Scientist: One valine on a loop of this DUF1934 domain-containing protein from Paenibacillaceae is touched by both chains of our antibody Fv. The target is: MNHKQGVTITLESKQDGESIALTYSGEWFIKENSFYIRYAEQTELGEVRNLLRYEHQMLSHSRKGAVNSEQIYALGIRRSGYYDNKVVKFELDAHTSELLLLHNDEVMMDELPTKLPFTLEWTYDLFVGEQLTGQFSNRLIIQEG

The starting Fv is: VH: QVQLQQSGPGLVKPSGTLSLTCAVSGASISNDDVLSWVRQSPGRGLEWIGGIFVGLPTVYSPSLKSRVTMSVDQPKNQFSLHLTSVTAADTAVYYCARQHSVSVYWGQGTLVTVSS VL: DIQLTQSPSSLSVSVGDRVTITCRASQAINGYIAWYQQKPGKAPKLLLYAVSNLQSGVPSRFSGSGSGTDFTLTISSLQPEDFATYYCQHNGAYPFFGGGTKVEIK

Modelled complex:
Amino acid sequence: MNHKQGVTITLESKQDGESIALTYSGEWFIKENSFYIRYAEQTELGEVRNLLRYEHQMLSHSRKGAVNSEQIYALGIRRSGYYDNKVVKFELDAHTSELLLLHNDEVMMDELPTKLPFTLEWTYDLFVGEQLTGQFSNRLIIQEG
Amino acid sequence: QVQLQQSGPGLVKPSGTLSLTCAVSGASISNDDVLSWVRQSPGRGLEWIGGIFVGLPTVYSPSLKSRVTMSVDQPKNQFSLHLTSVTAADTAVYYCARQHSVSVYWGQGTLVTVSS
Amino acid sequence: DIQLTQSPSSLSVSVGDRVTITCRASQAINGYIAWYQQKPGKAPKLLLYAVSNLQSGVPSRFSGSGSGTDFTLTISSLQPEDFATYYCQHNGAYPFFGGGTKVEIK
């Protein structure tokens, strides 16, 4: 059964000791062997629709609208993505060293969450060509809406 | 009105560190902004130093990478440039720039002279 | 890294002339080209982004074109206020500028 649920989404991003947190309203649903998080960013020049898909050891993040980007975070693997804000366009790679799904601050050993709240954490190095540009850590907290 | 205001010393001793700050007013620095520093030596062309893709990578010019650090302070709505081990070749007008969507805003420029 | 070569480095022209400035990339680009105008003592001003899109407030006599390695800025009928130095920029991850083209009114 495809089951969509309204959720509050908090994205905490950390780069080089600096942290930013943003909160959105969106949807969480499970389909086959994946879960999906969907939310919209509202910007001065338009909407950016976000879709995250989690499947064992892999997270994909797609952004469409005023910004177009796609990035795949596969545990232990360097994967190519792109960023395009209509003025600047380039490719970037993420090498993911950590991808964890948590419930009640405990790492879940099972594939998919069945209860809220849950947290997804991932850590990666970001490359532009041969240049390592930094290390990032994200924490995505999904709560009842 | 979005404005970029630069601050920092205009005179730096050789082997010292050039430090500049760019303060943004009239808008908040947000994700997907591109924050850049560009310099121009007297009578010369524009040279890109580096850029912060907010929420994404910081990328530096390969020729300056070993000496340059850039950072953003979103709560203070500012971003900064640090260039170490300066020589006379680093004497230039330094500009900050902010790209937000299709618009690019520039600071007023700061002449930094490297002299003993 | 993609290097940009502008030509000519300078030119002398009359009001009303059609001006074409060329920007050549060292290899085919997968990003966008922007064009800037700079007058003495001023910060650069964006004219065109993503090859051919005119920035708000820029006169329609300015246009851009190109693909692959070859890009152009055209001023269809030069005006006295168009005396300036023009720069192309590759808007990829390493957004280097071209060397500039100084346009002088004859």

Colleague: That is target Val87, numbering sequentially along each chain. Every structure and binding change we discuss comes from a computational model, and none is an observation.

Scientist: The first round makes VH p.Phe53Tyr and VL p.Asn91Thr. Phe53 rests on target Val88 and Phe90, while Asn91 touches Val88 and pairs backbones with Lys89. What happens?

Colleague: Predicted affinity rises, so this becomes the current lead. Those contacts persist, and Thr91 adds a hydrogen bond to the target's Val87 backbone. That may help anchor the loop, though neither change is tested alone.

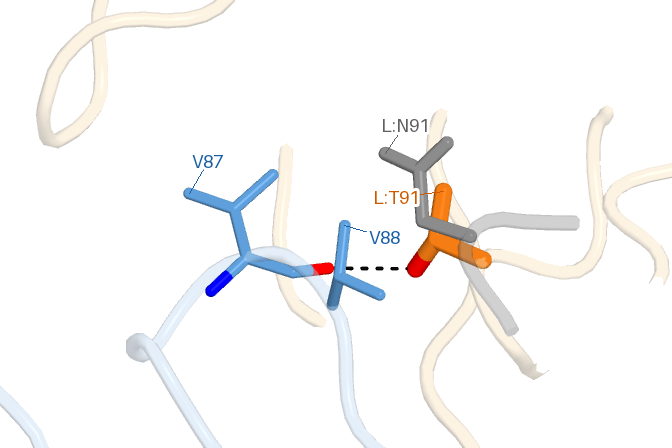
VL p.Asn91Thr by target Val87 and Val88, with the old side chain gray, the new one orange and the target blue. Here and below, any dashes link polar atoms that lie close in one sampled model; the description keeps to bonds found in a majority of the models.

Scientist: Next come VH p.Tyr53Glu, p.Leu56Met and p.Val102Ala. The old residues meet target Val88 and Phe90, Tyr83, and Val87, respectively.

Colleague: Predicted affinity falls sharply. Glu53 hydrogen-bonds to target Tyr83 but leaves Val88 and Phe90, Met56 moves to Phe90 and Leu92, and Ala102 hardly reaches Val87. Trading a ring for a charge probably suits this hydrophobic patch poorly.

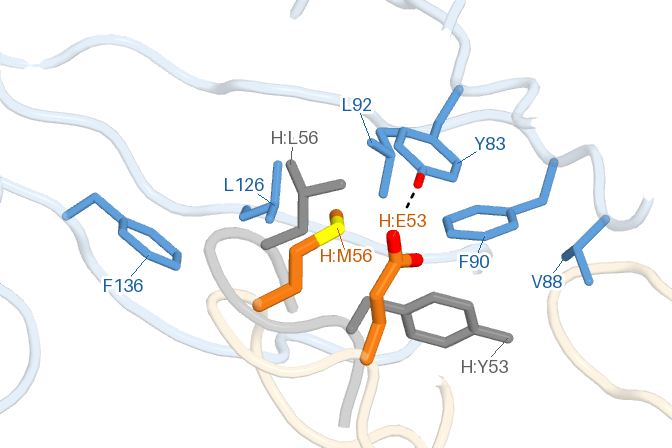
VH p.Leu56Met and p.Tyr53Glu near target Tyr83, Val88, Phe90 and Leu92.

Scientist: What about VL p.Thr91Trp and p.Gly92Met? Thr91 bonds to the backbone of target Val87 and Lys89, and Gly92 grazes Val88 through Phe90.

Colleague: The design is much less likely to bind, by the model. Trp91 leans on target Val87 and Val88 but loses both hydrogen bonds, and Met92 adds little. Bulk probably keeps the backbones apart.

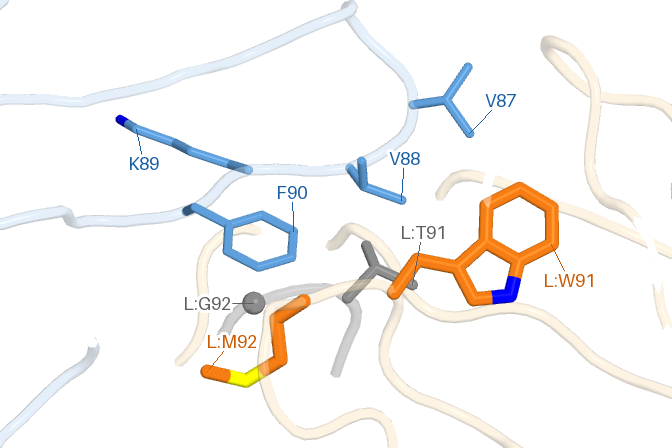
VL p.Thr91Trp and p.Gly92Met beside target Val87 through Phe90.

Scientist: Now VH p.Tyr53Phe, p.Pro57Leu and p.Ser101Phe. Tyr53 covers target Val88 and Phe90, Pro57 touches Leu126, Val128 and Thr133, and Ser101 touches Leu45.

Colleague: This set is predicted to improve binding and becomes the current lead. Phe53 adds target Tyr83, Leu57 swaps Val128 for Phe90, and Phe101 spreads across Thr43, Leu45 and Ala66. VH Thr58 also pairs backbones with target Thr133. More buried surface and that pairing could both contribute.

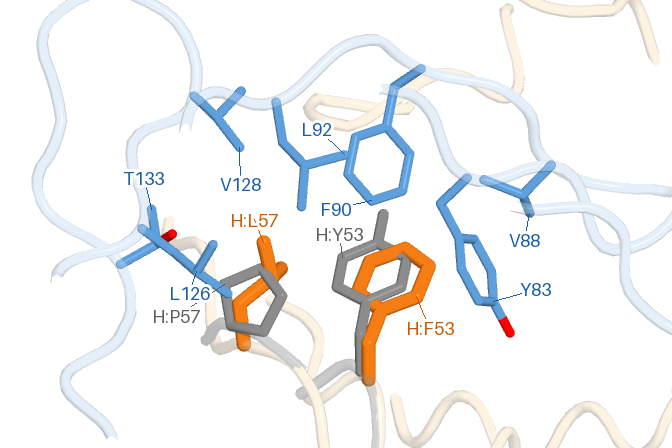
VH p.Pro57Leu and p.Tyr53Phe near target Tyr83, Phe90, Leu126 and Thr133.

Scientist: And VH p.Thr58Phe with VL p.Gly31Leu and p.Thr91Pro? Thr58 has that new pairing, Gly31 brushes target Lys89, and Thr91 holds Val87 through Lys89.

Colleague: Predicted affinity is about the same, so the current lead stays. Phe58 trades target Thr133 for Gln15, and Leu31 finds no lasting partner. Pro91 retains only the Lys89 backbone bond. New contacts, including VH Asn31 with target Leu22 and Glu41, may offset the losses.

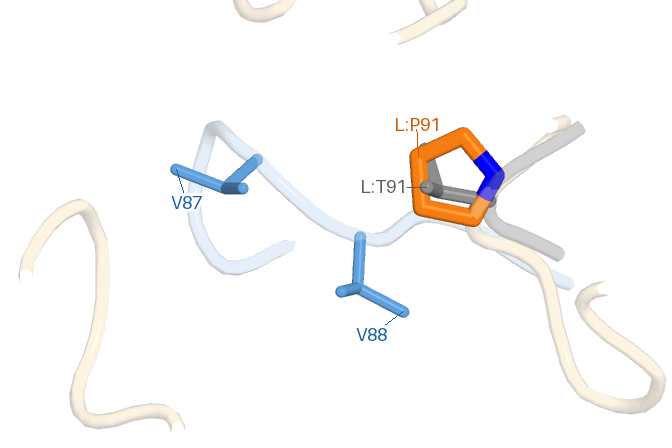
VL p.Thr91Pro by target Val87 and Val88, with the earlier binder overlaid on the new pose.

Scientist: Take VH p.Leu56Glu with VL p.Ala50Trp and p.Gly92Ala. Leu56 lies against target Tyr83, Leu92 and Leu126, Ala50 skims Lys86, and Gly92 skims Val88 through Phe90.

Colleague: That is expected to be a far weaker binder. Glu56 forms a salt bridge with target Arg63 but leaves both leucines. Trp50 contacts Val87 and bonds to its backbone, while Ala92 changes little. The salt bridge may not repay the cost of putting a charge beside hydrophobic residues.

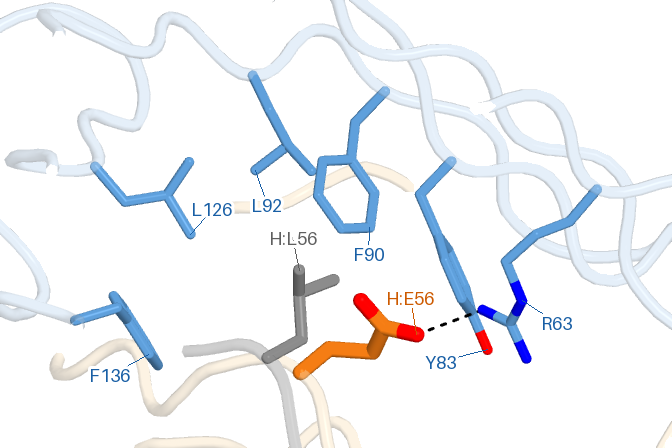
VH p.Leu56Glu near target Arg63, Tyr83, Leu92 and Leu126.

Scientist: How do VH p.Gly55Gln and VL p.Tyr49Phe fare? Gly55 just reaches target Phe136, and Tyr49 sits against Val87.

Colleague: Predicted affinity decreases. Gln55 touches target Ile20 and Phe49 keeps Val87, but VH Asp32 loses its hydrogen bond to target Tyr83. The contacts offer no clear cause, though the VH loop may need glycine's flexibility.

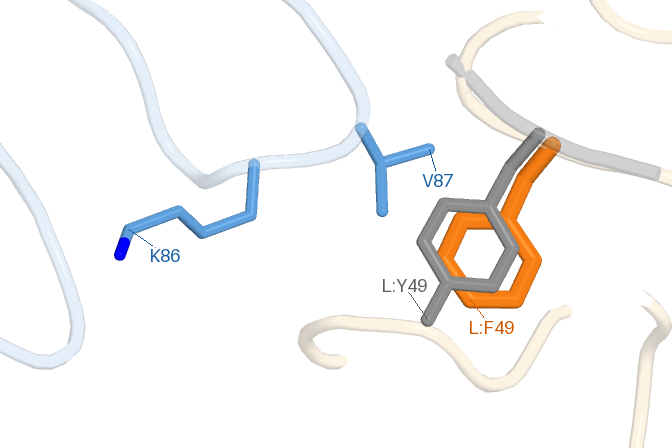
VL p.Tyr49Phe beside target Lys86 and Val87.

Scientist: Then VH p.Thr58Ser and VL p.Tyr32Phe. Thr58 pairs with target Thr133, while Tyr32 hydrogen-bonds to Asp84 and lies along Lys86 through Lys89.

Colleague: The model finds essentially no difference in binding, and neither change is kept. Ser58 is left only brushing target Thr133. Phe32 loses the Asp84 bond but covers the same residues, suggesting that the ring matters more than its hydroxyl.

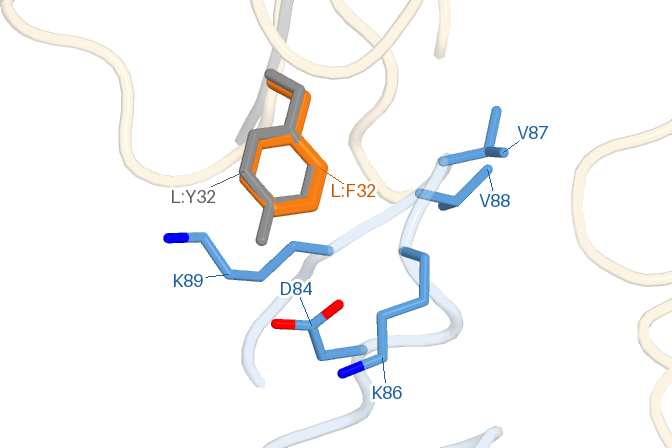
VL p.Tyr32Phe against target Asp84 and Lys86 through Lys89.

Scientist: Consider VH p.Gln99Ile and p.Phe101Glu with VL p.Tyr32Asn. Gln99 bonds to target Asn85 and touches Val87, Phe101 covers Thr43, Leu45 and Ala66, and Tyr32 lines the Val87 loop.

Colleague: Together they are predicted to impair binding severely. Ile99 keeps only target Val87, Glu101 hydrogen-bonds to Thr43 and the Leu45 backbone, and Asn32 contacts just Lys89, bonding to its backbone. The new bonds apparently cannot replace the surface the rings covered.

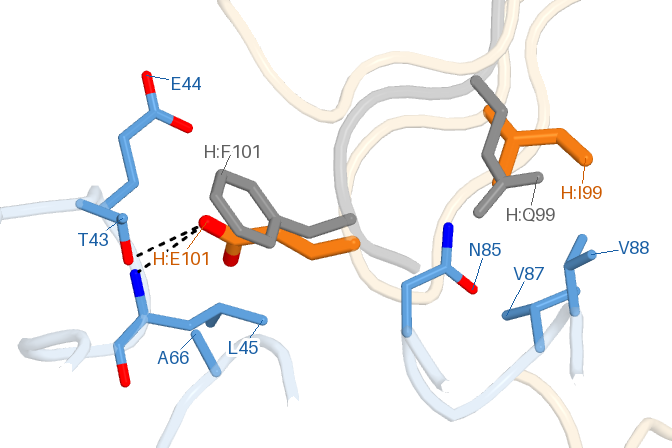
VH p.Phe101Glu and p.Gln99Ile near target Thr43, Leu45, Asn85 and Val87.

Scientist: What of VH p.Leu56Pro and p.Thr58Glu? Leu56 sits on target Tyr83, Leu92 and Leu126, and Thr58 pairs with Thr133.

Colleague: The result is less likely to bind, by the model. Pro56 contacts target Gln15 instead, Glu58 loses the pairing, and VH Asp32 loses its salt bridge to target Arg63. Since other changes at VH 58 are tolerated, I suspect the lost leucine contacts.

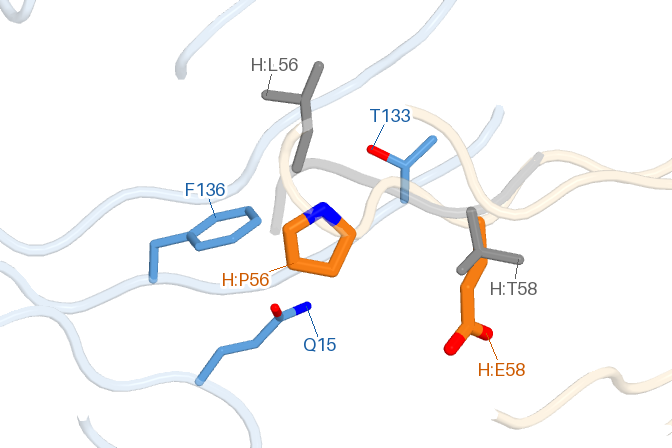
VH p.Leu56Pro and p.Thr58Glu near target Gln15, Thr133 and Phe136, with the earlier binder overlaid on the new pose.

Scientist: Next are VH p.Asp32Thr and p.Phe53Gly with VL p.Tyr94Asn. Asp32 engages target Arg63, Val67 and Tyr83, close to the like-charged Glu41. Phe53 covers Tyr83, Val88 and Phe90, and Tyr94 bonds to Val128 and Gln131.

Colleague: Predicted affinity falls. Thr32 only grazes target Glu44, Gly53 loses contact, and Asn94 scarcely meets Val128. Removing the rings probably costs packing, but the changes' shares cannot be separated.

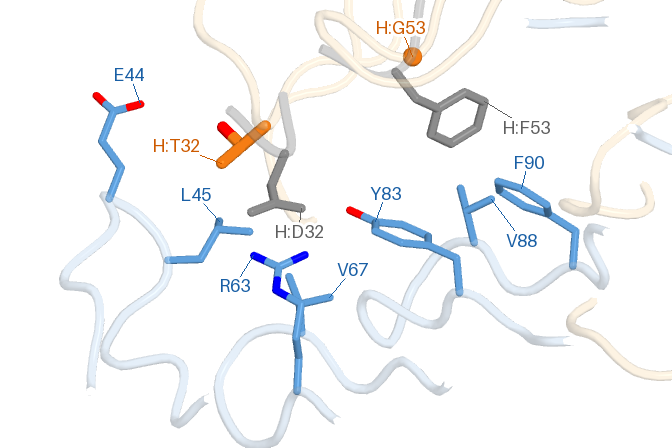
VH p.Asp32Thr and p.Phe53Gly near target Arg63, Tyr83, Val88 and Phe90.

Scientist: And VH p.Asp32Gly and p.Phe101Tyr with VL p.Thr91Ala? Asp32 bridges to target Arg63, Phe101 covers Thr43, Leu45 and Ala66, and Thr91 holds Val87 through Lys89.

Colleague: Predicted affinity holds about level, leaving the current lead in place. Gly32 has no lasting contact, Tyr101 keeps only target Leu45, and Ala91 retains Val88 and the Lys89 pairing. The salt bridge looks dispensable here, perhaps because removing Asp32 also relieves repulsion from target Glu41.

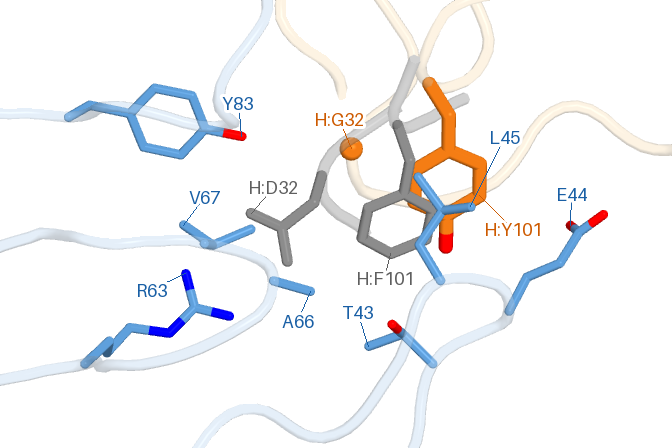
VH p.Phe101Tyr and p.Asp32Gly near target Thr43, Leu45, Arg63 and Tyr83.

Scientist: Now VH p.Gly55Asn and p.Leu57Pro with VL p.Ala93Asn. Gly55 brushes target Phe136, Leu57 meets Phe90, Leu126 and Thr133, and Ala93 meets Phe90 and Val128.

Colleague: There is a large decrease in predicted affinity. Asn55 finds no partner, Pro57 trades target Phe90 for Leu92, and Asn93 adds a bond to the Glu91 backbone. VH Thr58 and Val59 lose target Thr133, and VL Tyr94 loses its Gln131 bond. Proline may disturb that strand pairing, which earlier Pro57 designs also lack.

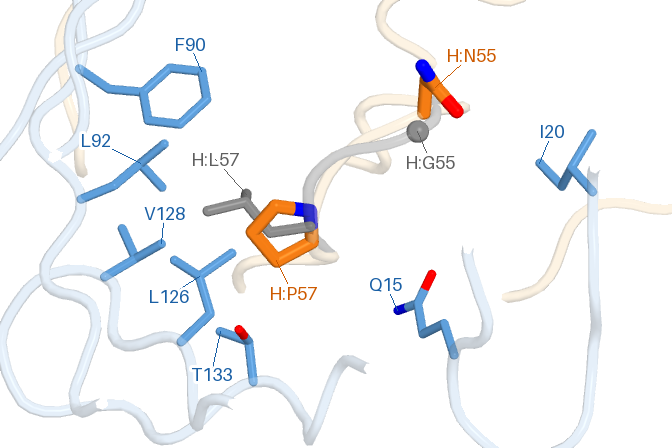
VH p.Leu57Pro and p.Gly55Asn near target Phe90, Leu92, Leu126 and Thr133.

Scientist: What follows from VH p.Phe101Met with VL p.Ala50Trp and p.Ala93Glu? Phe101 spans target Thr43, Leu45 and Ala66, Ala50 skims Lys86, and Ala93 touches Phe90 and Val128.

Colleague: A much weaker binder is expected. Met101 keeps only target Leu45, Trp50 has no stable contact, and Glu93 puts a charge against Phe90 and Val128. VH residues 57 to 59 also lose target Thr133. That charge is one plausible cause, although both rounds with Trp50 go badly.

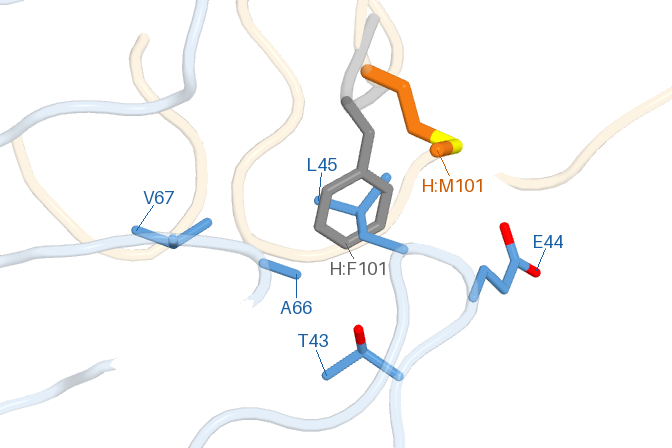
VH p.Phe101Met near target Thr43, Leu45 and Ala66.

Scientist: Take VH p.Phe53Tyr with p.Leu57Gln. Phe53 lies on target Tyr83, Val88 and Phe90, and Leu57 on Phe90, Leu126 and Thr133.

Colleague: This design is more likely to bind, by the model, and becomes the current lead. Tyr53 keeps the same partners. Gln57 gives up target Leu126 but still touches Phe90 and now hydrogen-bonds to Thr133. A neutral amide may suit this boundary between hydrophobic and polar surface, though Tyr53 could share the credit.

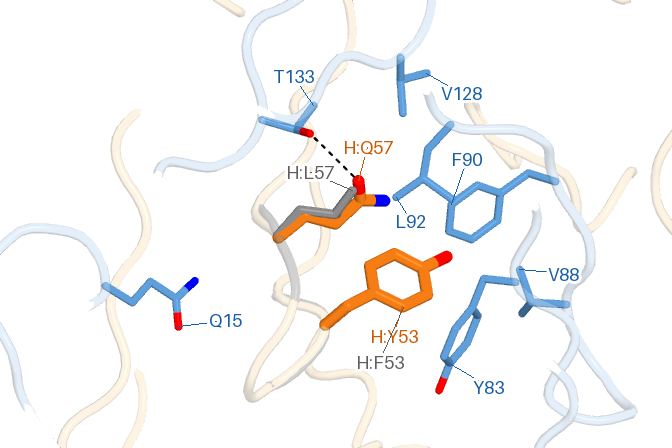
VH p.Leu57Gln and p.Phe53Tyr near target Tyr83, Val88, Phe90 and Thr133.

Scientist: And VH p.Val59His with p.Tyr60Thr? Val59 touches target Thr133, and Tyr60 has a backbone hydrogen bond with Gln131.

Colleague: Predicted affinity decreases. The pose shifts, His59 lands on target Phe90 and Leu92, and Thr60 loses contact. VH Tyr53 leaves target Tyr83, and VH Leu56 leaves target Leu92. The original pair probably helps align the loop with the Thr133 strand.

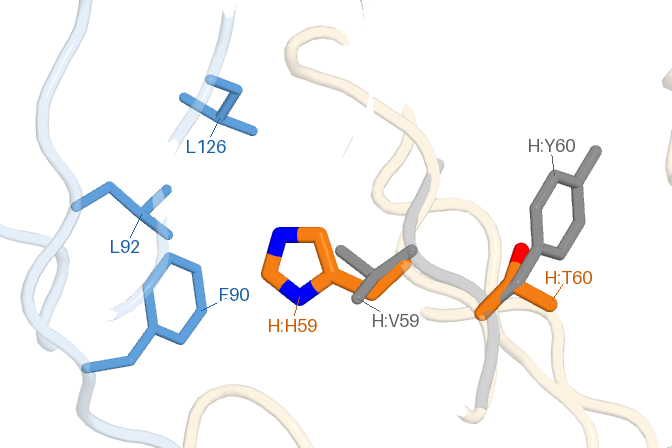
VH p.Val59His and p.Tyr60Thr near target Phe90, Leu92 and Leu126, with the earlier binder overlaid on the new pose.

Scientist: Which design comes out best overall?

Colleague: The one carrying VH p.Phe53Tyr, p.Pro57Gln and p.Ser101Phe with VL p.Asn91Thr. Its modelled interface is confident, and its predicted affinity is far above the start's. It reads: VH: QVQLQQSGPGLVKPSGTLSLTCAVSGASISNDDVLSWVRQSPGRGLEWIGGIYVGLQTVYSPSLKSRVTMSVDQPKNQFSLHLTSVTAADTAVYYCARQHFVSVYWGQGTLVTVSS VL: DIQLTQSPSSLSVSVGDRVTITCRASQAINGYIAWYQQKPGKAPKLLLYAVSNLQSGVPSRFSGSGSGTDFTLTISSLQPEDFATYYCQHTGAYPFFGGGTKVEIK

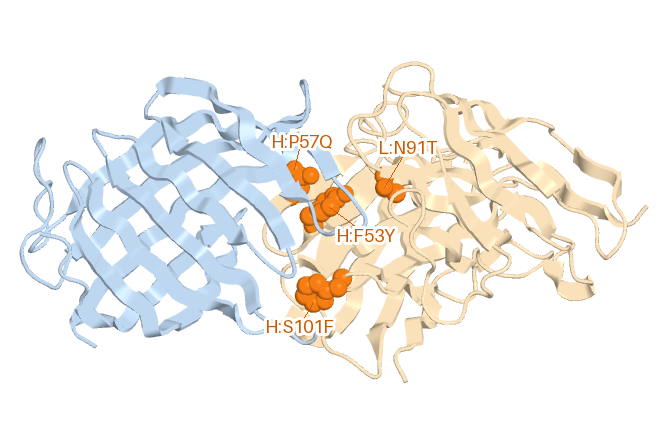
The final complex, with the target pale blue, the binder pale orange and side chains that differ from the start as orange spheres.

Scientist: So what does this target want from a binder?

Colleague: The predictions favor covering its hydrophobic surface while keeping backbone hydrogen bonds. Around target Val87, that means a ring at VL 32 and a compact residue at VL 91 that preserves the Lys89 pairing. The patch formed by target Tyr83, Val88, Phe90 and Leu92 suits an aromatic at VH 53 and leucine at VH 56. Along target Gln131 and Thr133, they favor glutamine at VH 57, with Val59 and Tyr60 retained. Target Leu45 suits a ring at VH 101.

They disfavor glutamate at VH 53, 56 or 101 or VL 93, tryptophan at VL 50 or 91, and replacing VH Gly55. Every round combines changes, so each of these preferences is an inference.